# Reshaping a helical minibinder against a biotin carboxyl carrier protein

The surface covered by the binder ran from a hydrophobic stripe on the target's N-terminal helix to a patch of strands and loops edged with charged side chains. The target was the biotin carboxyl carrier protein of acetyl-CoA carboxylase from Lactobacillaceae.

Target sequence: MDTKMIEVLIKQLEQSSLHELELTLGNDSLHLVKASPAAAPAPVTPAPENTAATPVTPVPDKPQADEGTAVKAPLVGIVYLAPKPGADPYFQVGDHVKKGDVVCIIESMKMMNEIKSTVSGTVKAVKVDNESLVEYDQPLLIVQEDKA

The starting binder had 66 residues in three helices: SEKILKENYDIFKEQMPKSQRKELKKDYKKYKKVFKKAEKKGDPKAMRLANLLFVLTEIAFYLEHN

This is the structural model for those sequences.
Amino acid sequence: MDTKMIEVLIKQLEQSSLHELELTLGNDSLHLVKASPAAAPAPVTPAPENTAATPVTPVPDKPQADEGTAVKAPLVGIVYLAPKPGADPYFQVGDHVKKGDVVCIIESMKMMNEIKSTVSGTVKAVKVDNESLVEYDQPLLIVQEDKA
Amino acid sequence: SEKILKENYDIFKEQMPKSQRKELKKDYKKYKKVFKKAEKKGDPKAMRLANLLFVLTEIAFYLEHN
Repeated sequence: MDTKMIEVLIKQLEQSSLHELELTLGNDSLHLVKASPAAAPAPVTPAPENTAATPVTPVPDKPQADEGTAVKAPLVGIVYLAPKPGADPYFQVGDHVKKGDVVCIIESMKMMNEIKSTVSGTVKAVKVDNESLVEYDQPLLIVQEDKA
Repeated sequence: SEKILKENYDIFKEQMPKSQRKELKKDYKKYKKVFKKAEKKGDPKAMRLANLLFVLTEIAFYLEHN
């Protein structure tokens, strides 16, 4: 591998929010870990938001209408909501999907990864645009599970 | 920025054999489109991921063919 390509990779990794990169190509592997100059900051806020006092009941009359299961990206890549350019999408909001149905493709490093629904239900929302970048664990769509 | 994506493309173009430059240009156009979508949405994290993923893609492509 040319040293110039490695320098470009390191520079882009430094500019990203990733702390660790592992790349495996056949028998070759590359493992890069960013040195944190300040150590990792506290990884989370200790309590999520103490702003809401307990006297304010967070139970508005608004139902949890978008309380569904998020189907999340298992890898970083470009998401495609259709199997081919110009083809019909795998689904639309309001469609019923079954567990194991392909709902999108994520392309990473020229590899196409079919993403399957983890639940059966009705698609309530799409959280990503076609042909856009998604990161690991990013919600792709919200599915309201079947109750019956 | 989009300027970084172009700079990385130019670096890879210099490093790759002429036979691989067609695929490199195809990939550059794809990631430029994705980058512009992220920029329009005001999503700087996605913009940086587009740059990084382009670099990773072309390094992997180079290693497989050289």

Every structure and binding effect described here was computed, and none was measured. A script chose the swaps, making each candidate from the baseline, the best design up to that point. Swaps always refer to binder residues.

## Phe12→Tyr, Asp27→Gly and Ala60→Pro

Binder Phe12 lay against target Met5 and Val8, Asp27 formed a salt bridge with target Lys110, and Ala60 touched target Leu25. With all three swapped, predicted affinity was far lower, and the binder could not be placed reliably. Glycine and proline both tend to destabilize helices, a plausible cause, although no swap was isolated.

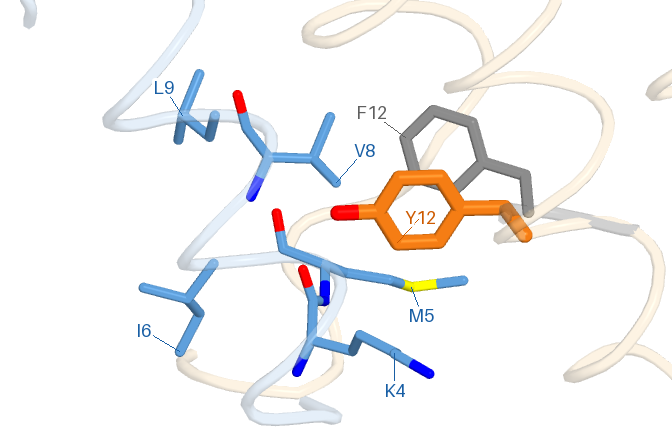
Phe12→Tyr laid onto the earlier pose, with the old side chain gray, the new one orange, and target residues including Met5 and Val8 blue. These views use one predicted model apiece and draw its polar contacts as dashes; only those that persist from model to model count as bonds in the text.

## Ala50→Ile

In the binder's third helix, Ala50 only grazed target Leu133. Isoleucine made a better predicted binder, which became the baseline. The larger side chain rested against Leu133, probably filling hydrophobic space that a methyl group had left open. Elsewhere, binder Glu64 reached target Leu25, while a few other contacts lapsed.

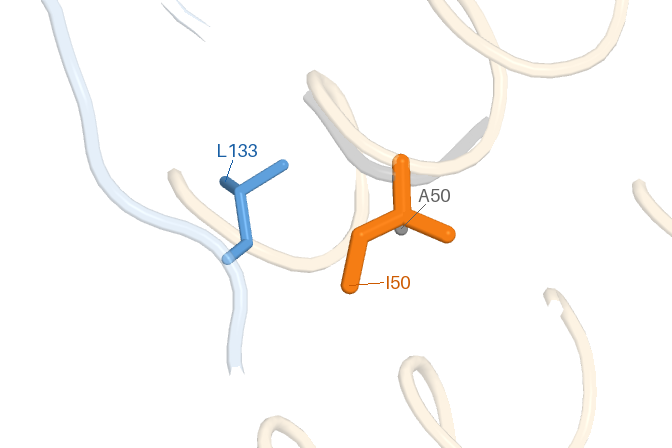
Ala50→Ile beside target Leu133.

## Asn8→His, Val55→Glu and Leu56→Tyr

Binder Asn8 touched target Val8. On the third helix, Val55 met target Val8 and Leu9, and Leu56 sat among target Leu9, Leu21 and Met109. This candidate was predicted to bind far worse and gave no trustworthy arrangement of the complex. A charge and a bulky polar ring may have suited this greasy patch badly, but the three effects were inseparable.

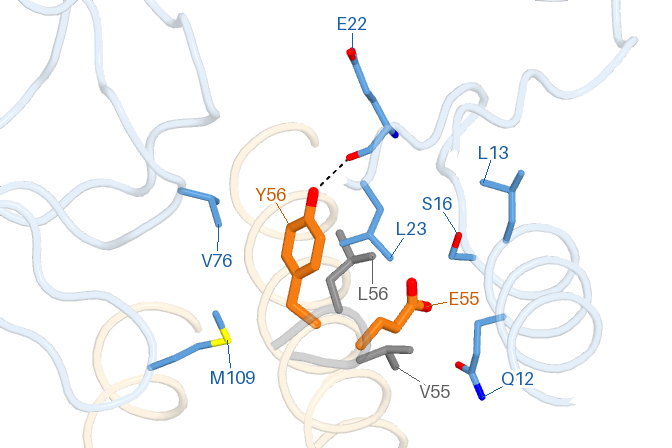
Leu56→Tyr and Val55→Glu with target residues including Gln12, Leu13, Leu23 and Met109.

## Tyr62→Leu

Near the binder's C-terminus, Tyr62 leaned on target Met5. Predicted affinity was about the same with leucine, and the baseline stood. Leucine also reached Met5, suggesting that this contact needed hydrophobic surface more than an aromatic ring.

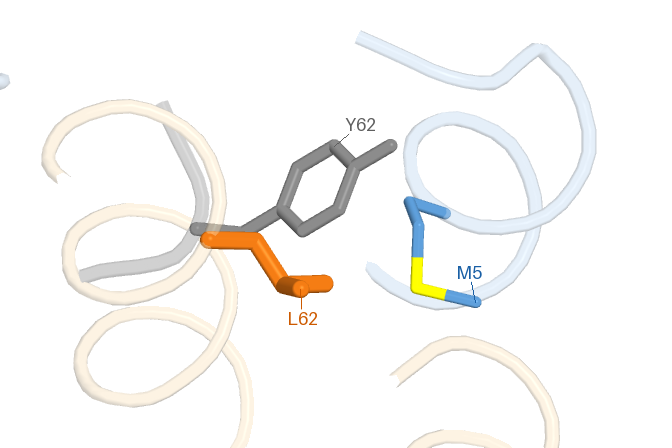
Tyr62→Leu next to target Met5.

## Asn8→Met, Val55→Leu and Glu58→Tyr

Binder Asn8 and Val55 shared target Val8, Val55 also met target Leu9, and Glu58 scarcely reached target Lys110. The result was a poorer predicted binder. Met8 found no lasting partner, Leu55 kept only Leu9, and Tyr58 remained marginal. Binder Leu52 and Leu56 also lost contacts with the target helix, so the swaps together may have loosened the helix packing.

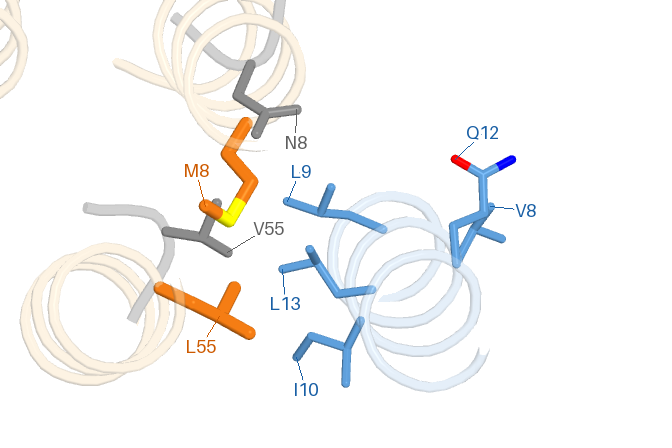
Val55→Leu and Asn8→Met with target residues including Val8, Leu9 and Gln12.

## Lys37→His

From the binder's second helix, Lys37 hydrogen-bonded to the backbone of target Asn130 and Glu131 and formed a salt bridge with the latter. Histidine left predicted affinity essentially unchanged and was not kept. It hydrogen-bonded to target Asp129 and lay against that residue and Ser132, apparently an even trade.

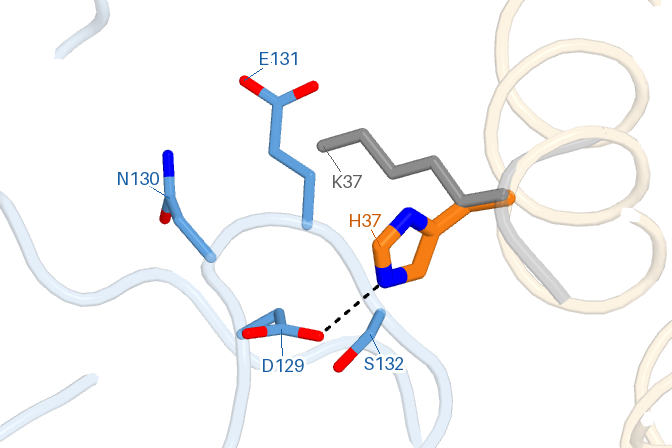
Lys37→His beside target Asp129, Asn130, Glu131 and Ser132.

## Gln15→Val, Asp43→Asn and Ile50→Ala

Binder Gln15 touched target Asp2 and Met5, the loop residue Asp43 sat near the like charge of target Glu135, and Ile50 covered target Leu133. Predicted affinity came out far lower, with no dependable placement of the binder. Undoing the earlier gain at position 50 probably contributed, though the other swaps' shares remained unknown.

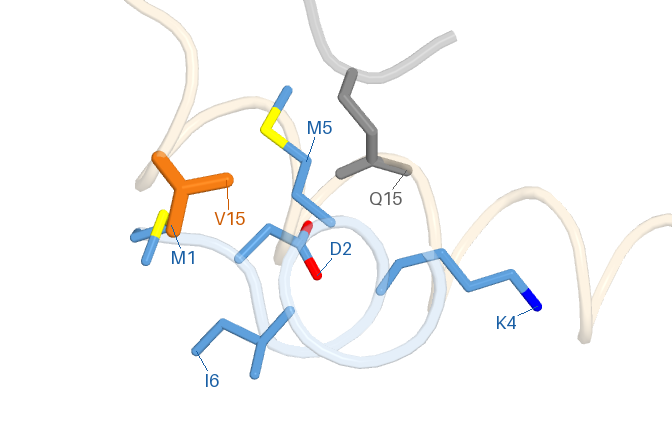
Gln15→Val laid onto the earlier pose, near target Asp2, Lys4 and Met5.

## Glu23→Gln and Lys33→Pro

Both residues made salt bridges from the binder's second helix, Glu23 to target Lys110 and Lys33 to target Glu131. The candidate was a far poorer predicted binder, and its position on the target was uncertain. Removing the charges, putting proline within a helix, or both could have been responsible.

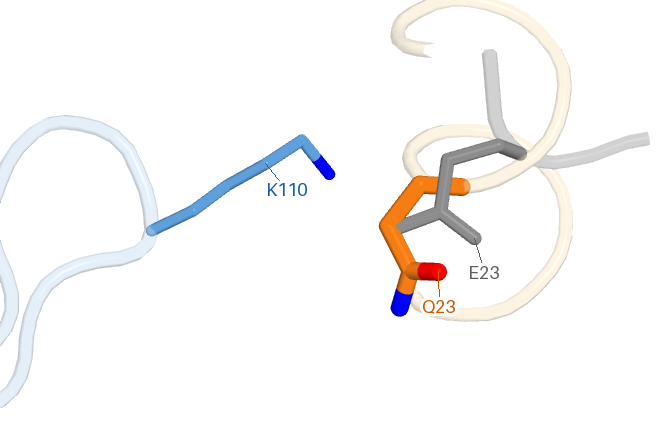
Glu23→Gln laid onto the earlier pose, near target Lys110.

## Leu52→Ile

Leu52, on the binder's third helix, nestled against target Gln12, Leu13 and Leu18. The isoleucine version was predicted to bind about as well, so leucine stayed. Ile52 touched target Leu25 instead, and several other contacts near the target's N-terminus disappeared. The contacts did not explain why this rearrangement cost so little.

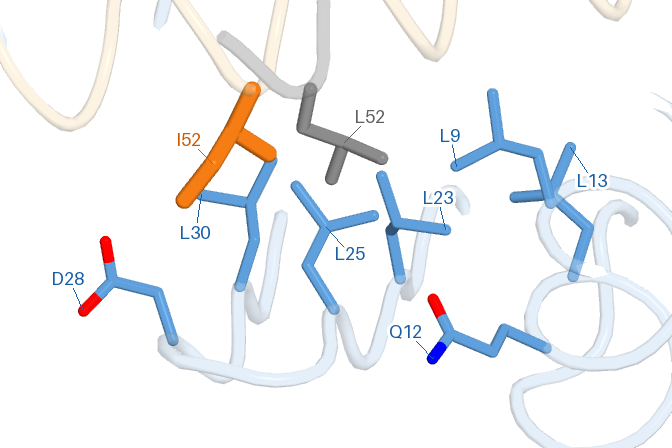
Leu52→Ile with target residues including Gln12, Leu13 and Leu25.

## Asp27→Tyr and Lys41→Asn

On the binder's second helix, Asp27 paired with target Lys110 and Lys41 with target Asp129. Swapping both lowered predicted affinity. Tyr27 lay against Lys110, Asn41 had no stable contact, and binder Glu23 lost its bridge to Lys110 while Glu64 gained one. Weaker charge pairing overall was a likely reason.

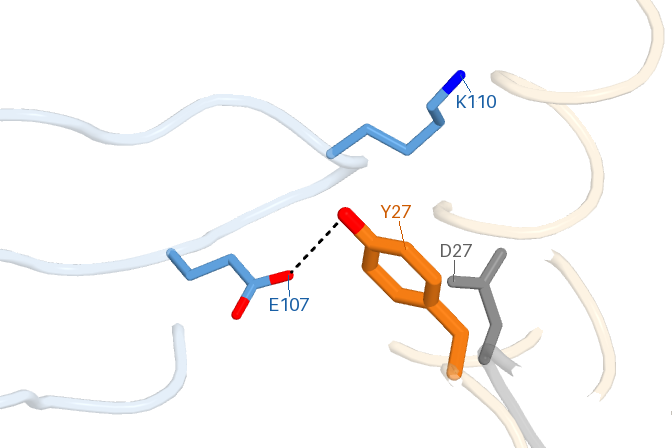
Asp27→Tyr beside target Glu107 and Lys110.

## Ala60→Trp

Ala60, late in the binder's third helix, touched target Leu25. Tryptophan made neither a better nor a poorer predicted binder and was not carried forward. Its ring met target Met109 and Lys110 instead, perhaps offsetting contacts lost with target Leu18 and Leu25.

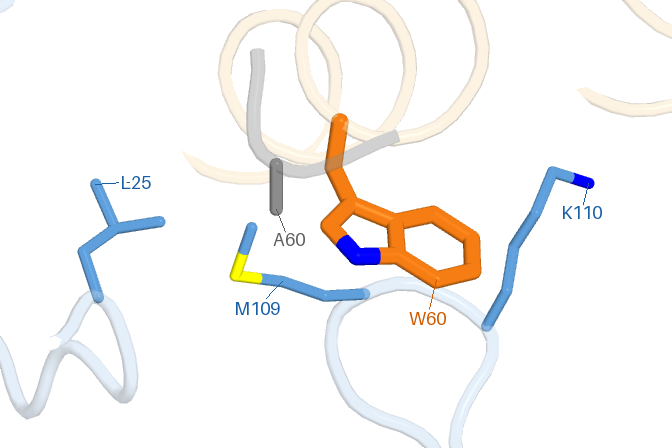
Ala60→Trp with target Leu25, Met109 and Lys110.

## Phe12→Val, Ala46→Met and Val55→His

Binder Phe12 covered target Met5, Ala46 skimmed target Leu133 and Glu135, and Val55 met target Val8 and Leu9. This combination was predicted to bind worse. Met46 made fuller contact with both its neighbours and His55 kept valine's partners, but Val12 no longer held the target. Losing the phenyl ring or adding polarity at position 55 may have outweighed the new packing.

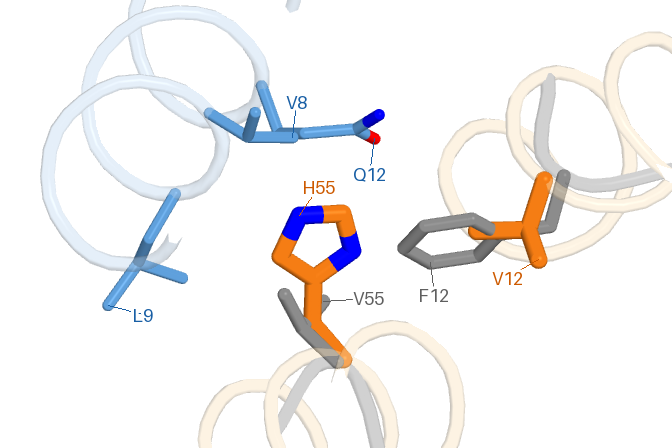
Val55→His and Phe12→Val near target Val8, Leu9 and Gln12, with the old binder laid onto the new pose.

## Gln15→Lys, Lys33→Arg and Leu63→Ala

Binder Gln15 rested on target Asp2 and Met5, Lys33 bridged to target Glu131, and Leu63 touched target Met1 and Leu25. Predicted affinity was higher, and all three swaps entered the baseline. Lys15 kept glutamine's contacts, reached target Lys4 and formed a salt bridge with Asp2. Arg33 hardly met Glu131, Ala63 retained only Leu25, and binder Leu56 gained target Leu23. The new bridge was an appealing explanation, but it was not tested alone.

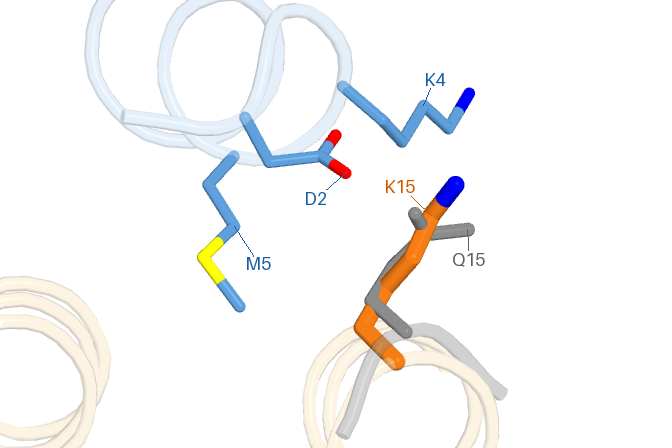
Gln15→Lys beside target Asp2, Lys4 and Met5.

## Phe12→Trp, Lys15→His and Tyr31→Ala

Binder Phe12 touched target Met5, Lys15 engaged target Asp2, Lys4 and Met5, and Tyr31 covered target Ile78. The swaps produced a far poorer predicted binder. Trp12 reached both Met5 and target Val8, but His15 replaced the Asp2 salt bridge with a hydrogen bond, and Ala31 lost Ile78. Weakening two separate parts of the interface may have been too costly.

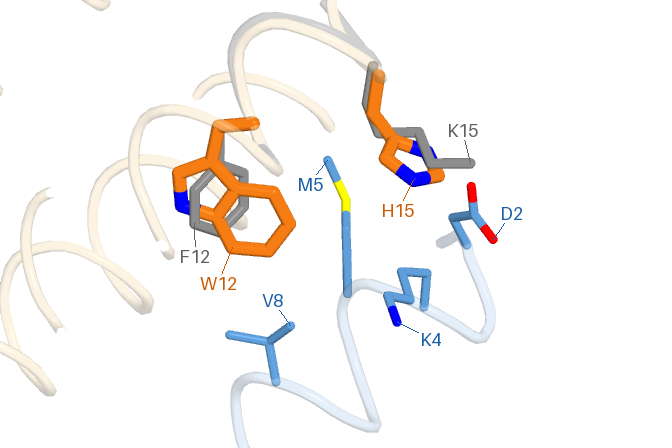
Lys15→His and Phe12→Trp with target Asp2, Lys4, Met5 and Val8.

## Lys13→Arg and Arg48→Ala

Lys13, in the binder's first helix, had no regular partner on the target, while Arg48, in the third, lay against target Gln15. The candidate was predicted to bind better and became the baseline. Arg13 likewise stayed clear of the interface, and Ala48 settled against target Ser16. A small, helix-favoring residue may have fitted more easily there, but the contacts did not establish which swap helped.

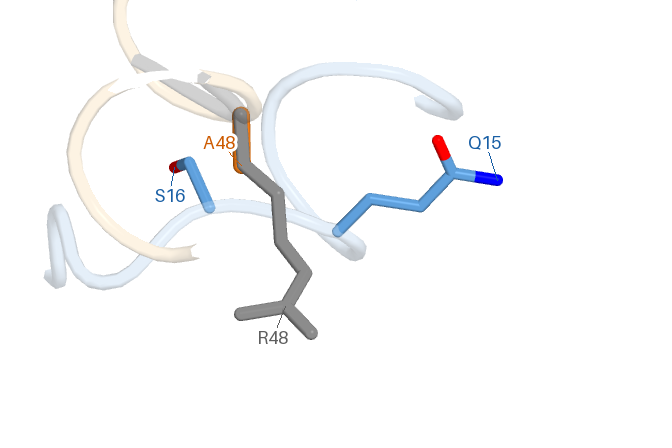
Arg48→Ala beside target Gln15 and Ser16.

## Ala48→Pro

Binder Ala48 now sat against target Ser16. With proline there, predicted affinity was lower. Pro48 still touched Ser16, but binder Lys45 lost its packing against target Ser17 and Glu135. Proline lacks the backbone hydrogen-bond donor that a helix uses, so it probably distorted the start of the third helix.

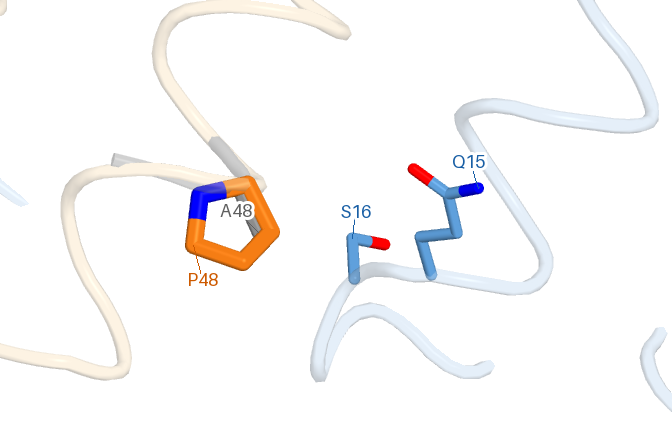
Ala48→Pro beside target Gln15 and Ser16.

## Ile4→Ala

Early in the binder's first helix, Ile4 only brushed target Gln12 and Gln15. The alanine version was predicted to bind worse. It kept a faint contact with Gln12, and so small an interface change did little to explain the result. Isoleucine may have supported the binder's own fold.

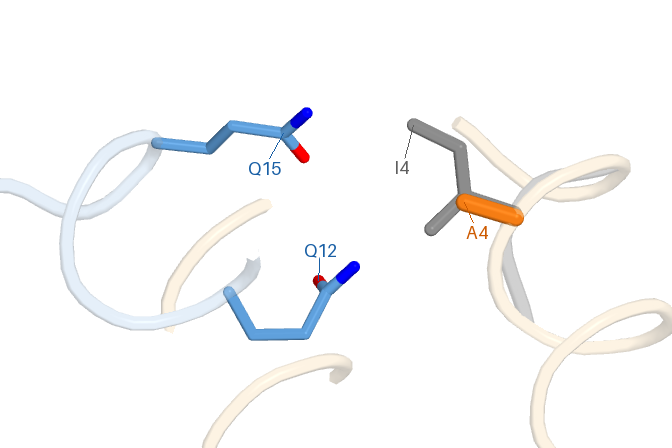
Ile4→Ala near target Gln12 and Gln15.

## Lys15→Asn and Glu58→Tyr

Binder Lys15 held target Asp2, Lys4 and Met5, whereas Glu58 lay just within reach of target Lys110. Far lower predicted affinity followed these swaps. Asn15 lost the salt bridge and merely grazed Met5, which Tyr58 now contacted, and binder Asn8 and Ile11 let go of target Val8. The first helix seemed to have lost its grip, though neither swap could be blamed alone.

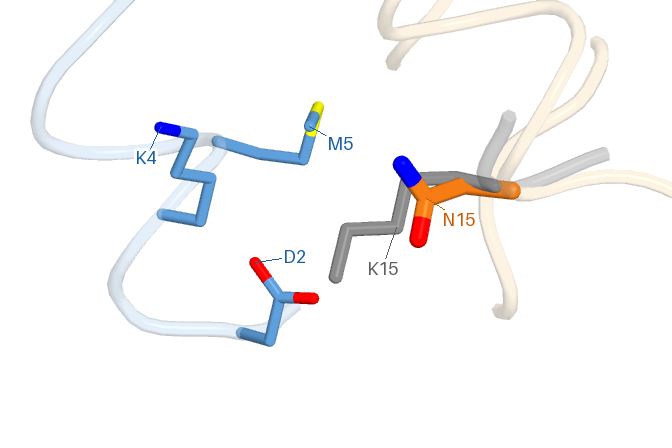
Lys15→Asn with target Asp2, Lys4 and Met5.

## Arg33→Val and Lys41→Asn

On the binder's second helix, Arg33 made glancing contact with target Glu131, and Lys41 paired with target Asp129. Predicted affinity hardly moved, and the baseline was retained. Val33 remained marginal and Asn41 lost the salt bridge, suggesting that this pairing mattered little, unless the two swaps offset each other.

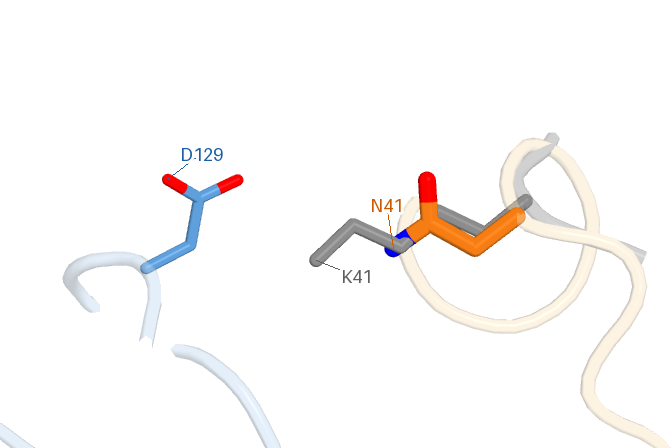
Lys41→Asn near target Asp129.

## The design with Lys13→Arg, Gln15→Lys, Lys33→Arg, Arg48→Ala, Ala50→Ile and Leu63→Ala

The best design overall was the candidate that added Lys13→Arg and Arg48→Ala to the swaps already kept. It was predicted to bind far better than the starting design, and its interface was modelled with confidence.

Final sequence: SEKILKENYDIFREKMPKSQRKELKKDYKKYKRVFKKAEKKGDPKAMALINLLFVLTEIAFYAEHN

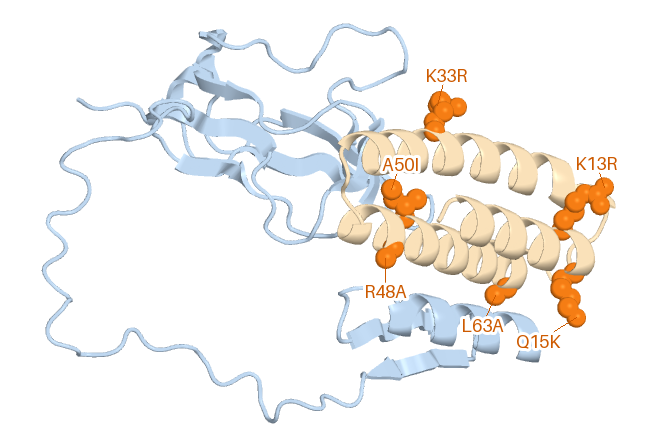
The whole final complex, with the target pale blue, the binder pale orange, and side chains that differ from the start as orange spheres.

## What this target wanted from a binder

The predictions favored a largely aliphatic face on the binder's third helix. Binder Leu52, Val55, Leu56 and Ile59 covered the target's N-terminal helix and nearby leucines, while binder Leu49 and Ile50 covered target Leu133. Isoleucine at position 50 was the only gain traced to a single swap. Binder Ile11 and Phe12 added packing on the target helix, and Tyr31 and Val34 covered target Ile78.

Around that core, the favored designs matched charges, with binder Lys15 facing target Asp2 and binder Glu23 and Asp27 facing target Lys110. The best also had small alanines at positions 48 and 63. These preferences all came from combined swaps and were therefore less certain. Binder positions 33, 37, 41, 52, 60 and 62 each tolerated an alternative without a predicted gain.

The predictions argued against proline within the helices and against trimming binder Ile4 to alanine. They also disfavored combinations that replaced Val55 with something larger or charged, removed Lys15, or took away the acids facing target Lys110.